Nanobody variants against bacterial holo-[acyl-carrier-protein] synthase

Target, bacterial holo-[acyl-carrier-protein] synthase: MILGLGVDIVQISRIEAALKRHGRRFENRLFTAEELAYCRKRPRPALHLAGRFAAKEAASKALGTGMRGVSFREIEIIREPSGRPGLRFHGRAAEVARALGVRTAFVSLSHEQGVAVAVVVLEG

Starting nanobody: QLQLVESGGGLVQAGGSMRLSCAASGSISGYVMGWHRQAPGKQRELVAAILRGVTPYDDSVKGRFTISRDNTKNTVYLQMNSLKVEDTAVYYCARMDVSDEVRFYWGQGTQVTVSS

Folding the sequences together gives this model.
Amino acid sequence: MILGLGVDIVQISRIEAALKRHGRRFENRLFTAEELAYCRKRPRPALHLAGRFAAKEAASKALGTGMRGVSFREIEIIREPSGRPGLRFHGRAAEVARALGVRTAFVSLSHEQGVAVAVVVLEG
Amino acid sequence: QLQLVESGGGLVQAGGSMRLSCAASGSISGYVMGWHRQAPGKQRELVAAILRGVTPYDDSVKGRFTISRDNTKNTVYLQMNSLKVEDTAVYYCARMDVSDEVRFYWGQGTQVTVSS
């Protein structure tokens, strides 16, 4: 049963500008250490950070809270053993997911034409 | 290779209605379908998405726009009511896959122009 669906689009240049302006403060406020480690190993880290930003926004929409109800770090984009992206919820986000009856979360993300796009599906 | 073709765009007066259609060359069953739009000089933004019965909307169109799908015709629709000049944009249909491999397919777009 589909319990929630979220889609988000983020301009990659917005993330690049925030990184240039705020550096580590921006990174540490929004991303987990594991997310940062993965993205920094990519040829263009900003592309992958923008994807995770979009995925976190999409997940918050799927949960029904928006980002006022949960923090960015509470919605973690992970790499599953298969290599595809997954979601891990922490803190308040985990509590909301449990209350909704979420059993499985799926995330897909892509970056093209200067934007990052993410889709999140929550199933019970 | 999936192709998406939008139709139904055109010129409409503010307050009017318009229905967009998106015909897919292959199955849309089980996939997230969506409508996005791009106004002149702006970036592409999400309007609405649909997977089964779940239909999130951008806040700017809630209550005015309705996304729907007909899986037997491989077609997605966007009913747009109470149109505003700010809705003027090229509207793109998209198939957004949530499976193991992420691939976003886009149509060529259809122009919607809302005149005051």
């Amino acid at each position: 049963m589909i319990l929630g669906l979220g889609v988000d689009i983020v301009q990659i240049s917005r993330i690049e500008a925030a990184l240039k302006r705020h550096g580590r403060r921006f990174e540490n406020r929004l991303f987990t250490a594991e997310e940062l480690a993965y993205c920094r190993k990519r040829p263009r880290p900003a592309l992958h950070l923008a994807g995770r930003f979009a995925a976190k926004e999409a997940a918050s929409k799927a949960l029904g809270t928006g980002m006022r109800g949960v923090s960015f770090r509470e919605i973690e984009i992970i790499r599953e053993p298969s290599g595809r992206p997954g979601l891990r919820f922490h803190g308040r986000a985990a509590e909301v997911a449990r209350a909704l009856g979420v059993r499985t979360a799926f995330v897909s993300l892509s970056h093209e034409q200067g934007v990052a796009v993410a889709v999140v599906v929550l199933e019970g | 290779q999936l192709q998406l073709v939008e139709s139904g765009g055109g010129l409409v007066q503010a307050g009017g209605s318009m229905r967009l259609s998106c015909a897919a060359s292959g199955s849309i069953s089980g996939y997230v379908m969506g409508w996005h739009r791009q106004a002149p000089g702006k970036q592409r933004e999400l309007v609405a998405a649909i997977l089964r019965g779940v239909t999130p909307y951008d806040d700017s169109v809630k209550g005015r726009f309705t996304i729907s799908r007909d899986n037997t015709k491989n077609t997605v629709y966007l009913q747009m009511n109470s149109l505003k000049v700010e809705d003027t944009a090229v509207y793109y249909c998209a198939r957004m896959d949530v499976s193991d491999e992420v691939r976003f397919y886009w149509g060529q777009g259809t122009q919607v122009t809302v005149s005051s």

The site lay mainly on the target's β-strands, where L5, V7, I9, V117, V119 and V121 offered hydrophobic side chains and R84, S108, S110 and E112 offered polar ones. It also included I2 in a loop, and R14 and K61 in helices. Numbering ran sequentially along each chain, not by an antibody scheme, and all mutations were in the binder. Every structure and binding effect was computed rather than measured.

Round 1 made F104H in CDR3. The starting nanobody, the initial working design, could not be placed reliably on the target, so the contacts of F104 and its other residues were unknown. With the mutation, it was predicted to grip more loosely. Its placement remained uncertain.

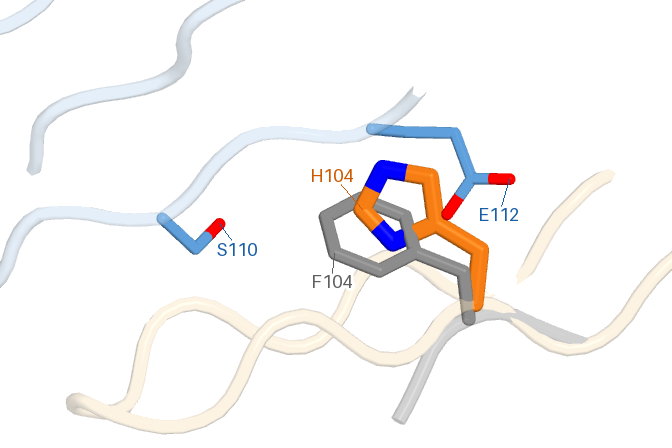
F104H with target S110 and E112, the old binder overlaid on the new pose (old side chain gray, new one orange, target residues blue). The close-ups each come from a single predicted structure, whose polar contacts are dashed; only those that persist from model to model count as bonds in the text.

Round 2 shortened a CDR2 side chain with L51V. The computed outcome against the working design was a loss, with no dependable structure to explain it.

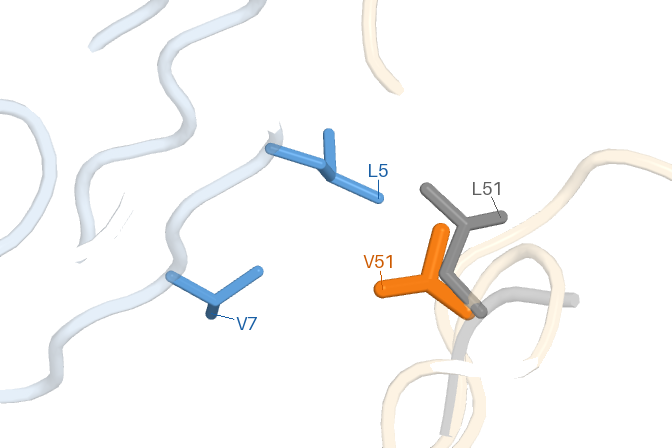
Overlay of L51V with target L5 and V7.

Round 3 tried L51I, which kept the side chain's size but moved its branch point. It appeared detrimental to predicted binding. Contacts were again unresolved, although both results at this position suggested that β-branching suited it poorly.

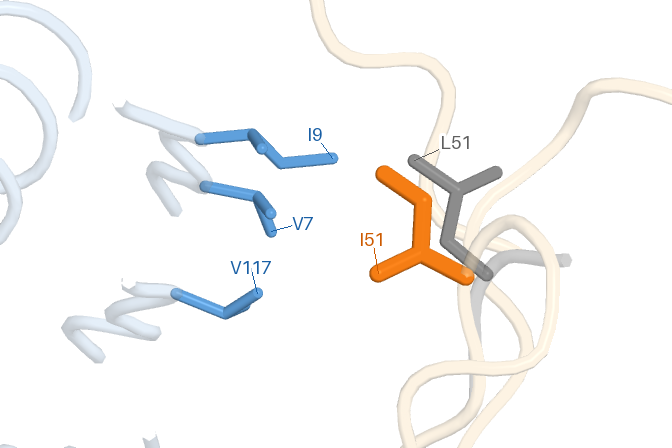
Overlay of L51I with target V7, I9 and V117.

Round 4 exchanged an aromatic ring for a small amide with F104N. The variant was expected to hold the target less tightly than the working design. No clear pose emerged, but together with histidine, asparagine pointed to a preference for a nonpolar residue here.

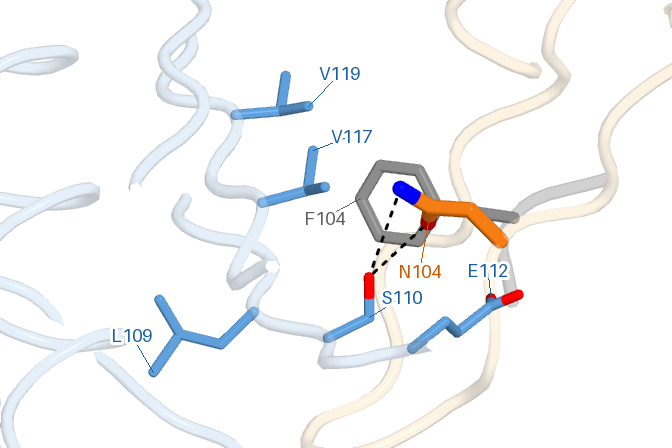
F104N with target S110, E112, V117 and V119.

Round 5 added one carbon in CDR2 with V54I. The predicted outcome was a wash, the binding mode stayed undefined, and valine was retained.

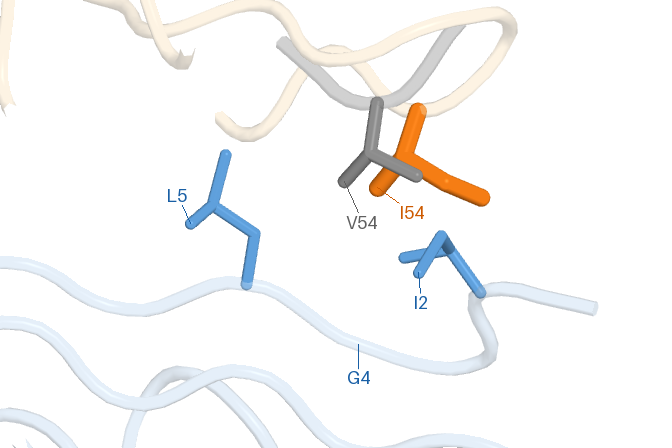
V54I with target I2, G4 and L5.

Round 6 introduced V98P in CDR3, which appeared harmful to modelled binding. Proline may have restricted the loop unfavorably, though the structure was too uncertain to confirm this.

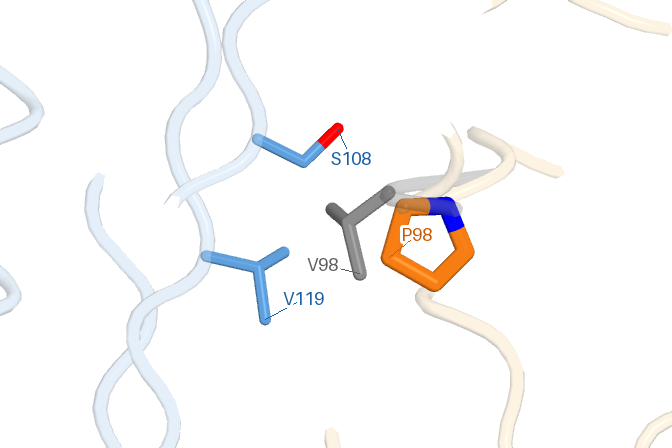
Overlay of V98P with target S108 and V119.

Round 7 replaced a positive charge in CDR2 with a bulky aromatic group through R52W. The predicted grip was looser than that of the working design, and no trustworthy contacts showed why.

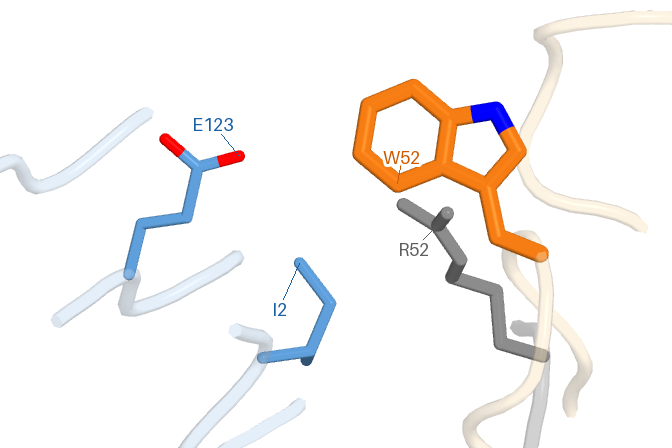
R52W with target I2 and E123.

Round 8 enlarged three side chains across CDR2 and CDR3 with A49M/V54M/V102F. The computed result was a loss. The pose remained unsettled, and no single mutation could be blamed.

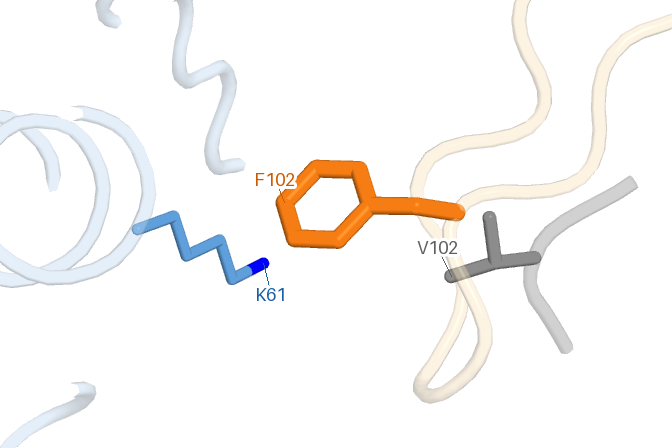
Overlay of V102F with target K61.

Round 9 combined A49L/L51D/V102I, which appeared detrimental to predicted binding. A charge in place of leucine may have been costly, but the accompanying mutations and an unreliable pose left the cause open.

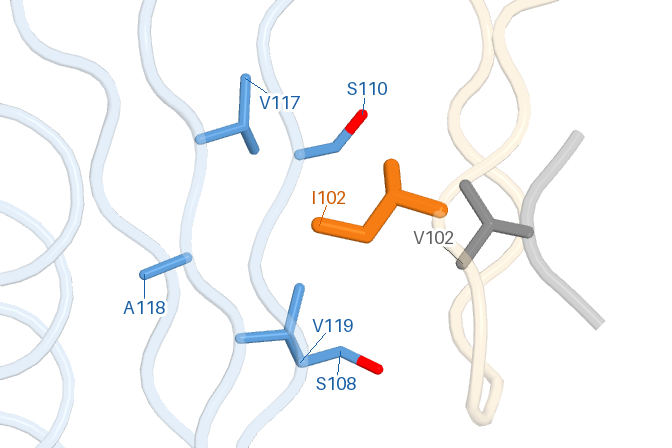
Overlay of V102I with target S108, S110, V117 and V119.

Round 10 added positive charge and an aromatic ring with L51K/M96Y/D100R. The variant was modelled as binding more weakly, again without interpretable contacts. The starting sequence remained the working design.

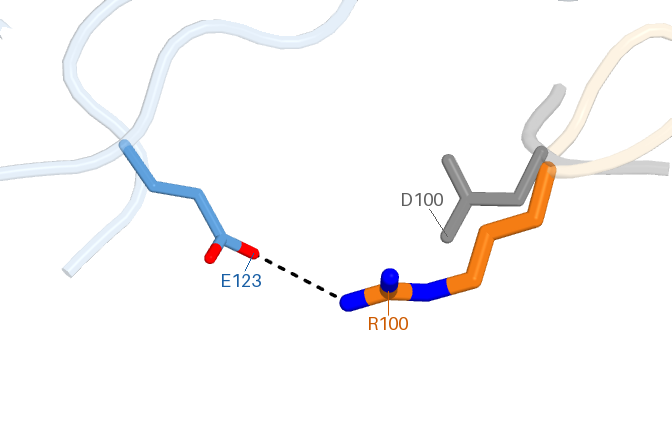
Overlay of D100R with target E123.

Round 11 made P56N, replacing a CDR2 proline whose contacts were unknown. The predicted outcome was a large gain, and the variant became the working design. The nanobody now adopted a well-defined pose, with its N56 resting against target L5 and hydrogen bonding to the backbone of target L5 and K61. Proline cannot donate a hydrogen bond and constrains the chain, so replacing it probably let CDR2 settle against the target strand.

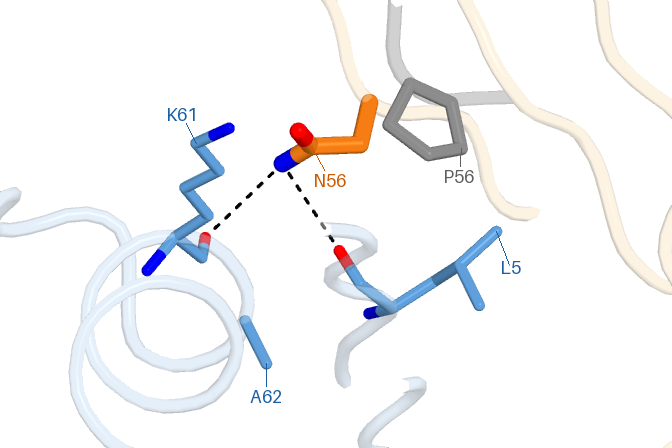
P56N with target L5, K61 and A62.

Round 12 tested V54I in this background, where the valine lay against target I2 and G4. The mutation appeared unfavorable for computed binding and was dropped. Isoleucine touched the same residues, and binder H36 gained a contact with target I9, so the contacts did not explain the loss.

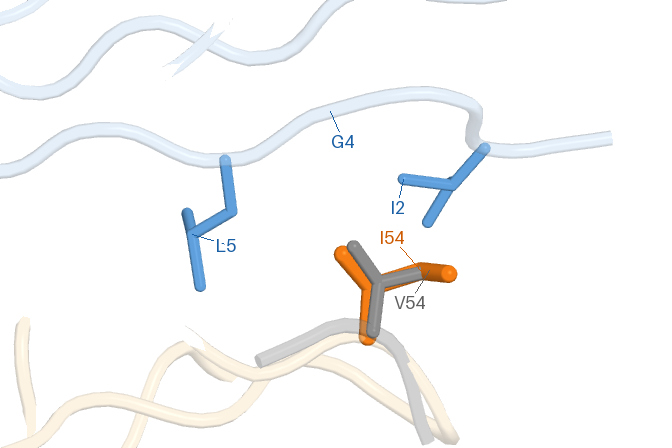
V54I with target I2, G4 and L5.

Round 13 made F104L, where the phenylalanine had rested on target V117. The binder was predicted to grip more tightly than the working design, and the mutation was kept. Leucine maintained that contact, while binder A49 and W106 newly met target V7 and I9, respectively. A smaller side chain may have let the surfaces fit more closely while preserving the hydrophobic character that histidine and asparagine lacked.

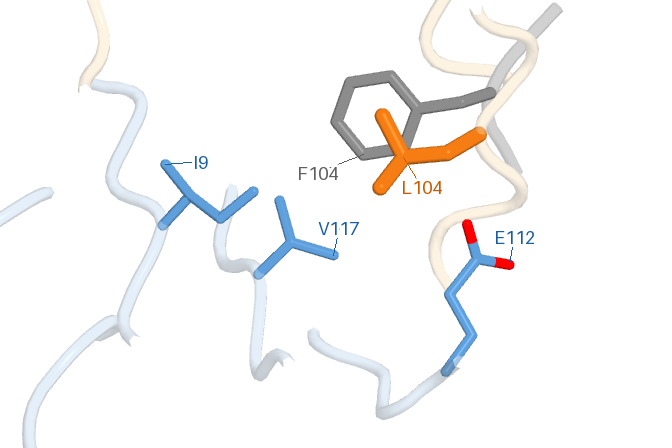
F104L with target I9, E112 and V117.

Round 14 introduced A49W at the CDR2 alanine that touched target V7. The computed outcome was a large loss, and alanine was retained. The nanobody could no longer be placed with confidence, probably because tryptophan did not fit the space. The earlier losses involving methionine and leucine here were consistent with this, though neither was tested alone.

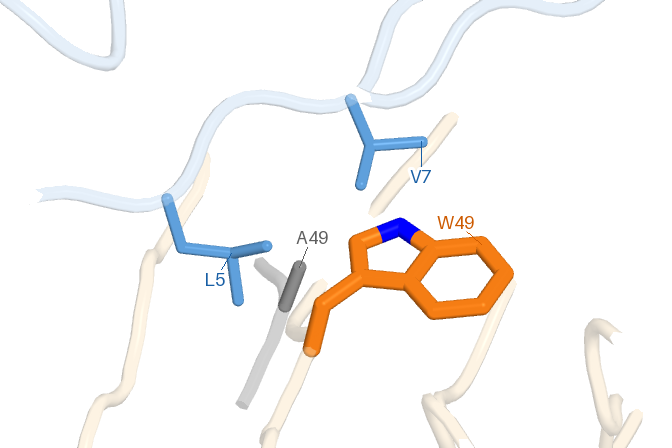
A49W with target L5 and V7.

Round 15 combined N56S/E101D/L104M. Binder N56 had hydrogen bonded to the backbone of target L5 and K61, binder E101 had grazed target S108, L109 and S110, and binder L104 had contacted target V117. The set appeared beneficial to predicted binding and was carried forward. Serine kept the packing and backbone bond at target L5 but lost the bond to target K61, suggesting that the latter was dispensable. Aspartate and methionine had the same partners as their predecessors. The contacts thus gave no clear reason for the gain, and no one mutation could be credited.

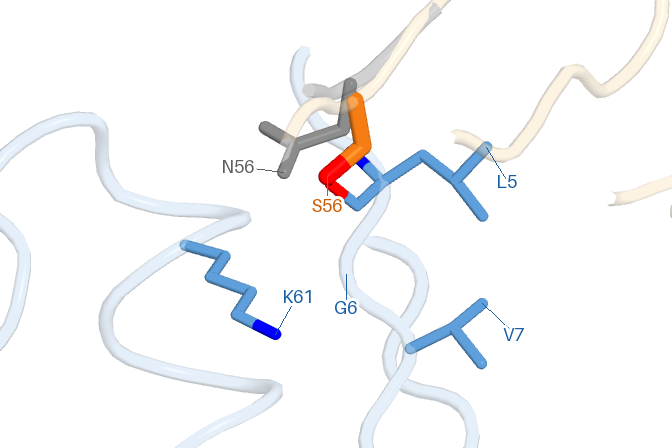
N56S with target L5, G6, V7 and K61.

Round 16 made I50E/V54M/D100Y. Binder I50 had lightly touched target L5, binder V54 had lain against target I2 and G4, and binder D100 had packed against target R84 in a salt bridge. The variant was expected to hold the target more loosely than the working design and was set aside. Glutamate stayed in marginal contact, and methionine additionally reached target L3 and L5, but tyrosine only brushed target P85. Losing the salt bridge was a plausible cause, although the new charge at binder position 50 could also have contributed.

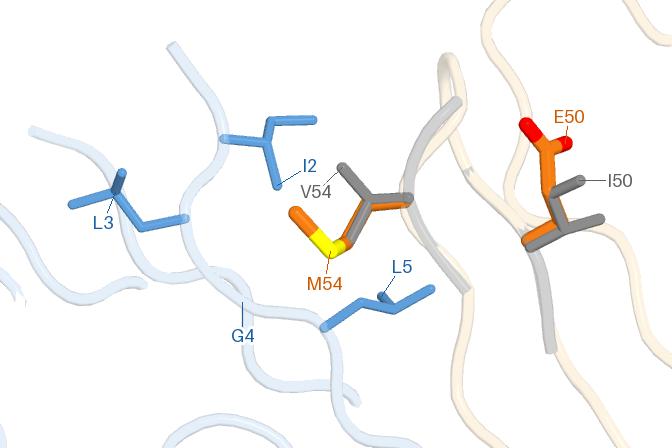
V54M and I50E with target I2, L3, G4 and L5.

Round 17 made V54F/V98Q/V102Y. Binder V54 had contacted target I2 and G4, and binder V98 had contacted target V119. Binder V102 had nestled among target S108, L109, V117 and V119, with its backbone hydrogen bonded to target S110. The predicted result was a large loss, and the working design stood. On the target, phenylalanine retained only I2, glutamine merely skimmed S108, and tyrosine lay against P85, L109 and S110 without the backbone bond. Binder M96 picked up target V117 and V119, but binder S56 lost its bond to target L5. The larger, partly polar side chains probably displaced the loops from the hydrophobic face, though their effects were not separated.

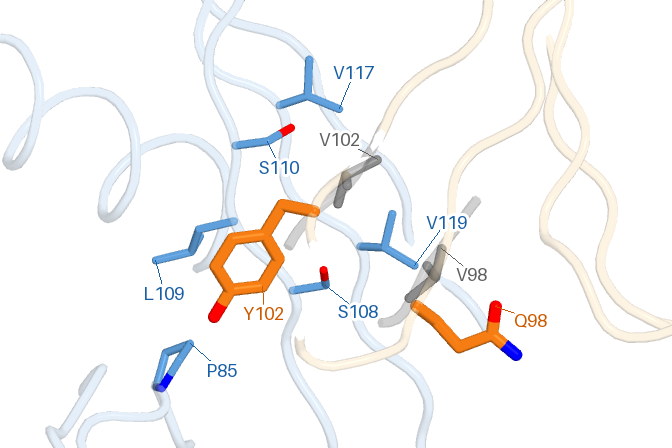
V102Y and V98Q with target P85, S108, L109, S110, V117 and V119.

The best design overall came from round 15. It differed from the starting nanobody by P56S/E101D/F104M, ranked far above it in predicted binding, and had a confidently modelled interface.

Final nanobody: QLQLVESGGGLVQAGGSMRLSCAASGSISGYVMGWHRQAPGKQRELVAAILRGVTSYDDSVKGRFTISRDNTKNTVYLQMNSLKVEDTAVYYCARMDVSDDVRMYWGQGTQVTVSS

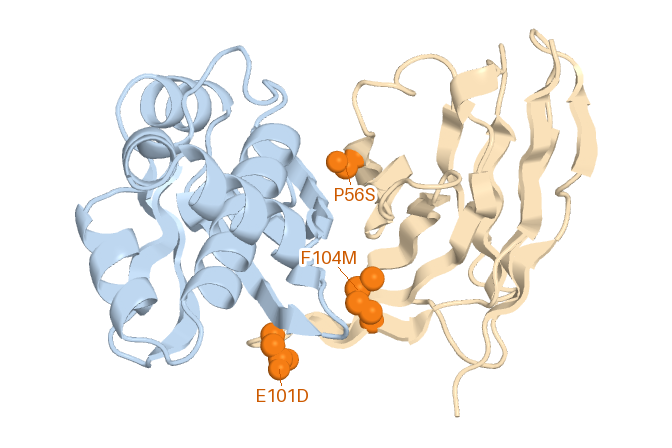
The final complex, with the target pale blue, the binder pale orange and the side chains of P56S/E101D/F104M as orange spheres.

Overall, the predictions favored a binder that covered the target's hydrophobic strands with mostly aliphatic side chains. Binder V32, L51 and V54 together covered target I2, G4, L5 and V121, while binder L46, A49 and M96 met target V7. Binder V98, V102 and M104 covered target V117 and V119, and framework W106 lay on target I9. Polar anchors came from binder S56 to the target L5 backbone, from the backbones of binder S99 and V102 to target S108 and S110, and from binder D100 to target R84.

In the binder, the predictions most clearly favored a small hydrogen-bonding residue over proline at 56, leucine or methionine over aromatic or polar residues at 104, and alanine over a bulky residue at 49. They disfavored β-branching at 51, tryptophan at 52 and proline at 98, and gave no reason to enlarge the valine at 54. On the weaker evidence of combined mutations, they also favored keeping an acidic side chain at 100 and compact, nonpolar ones at 98 and 102.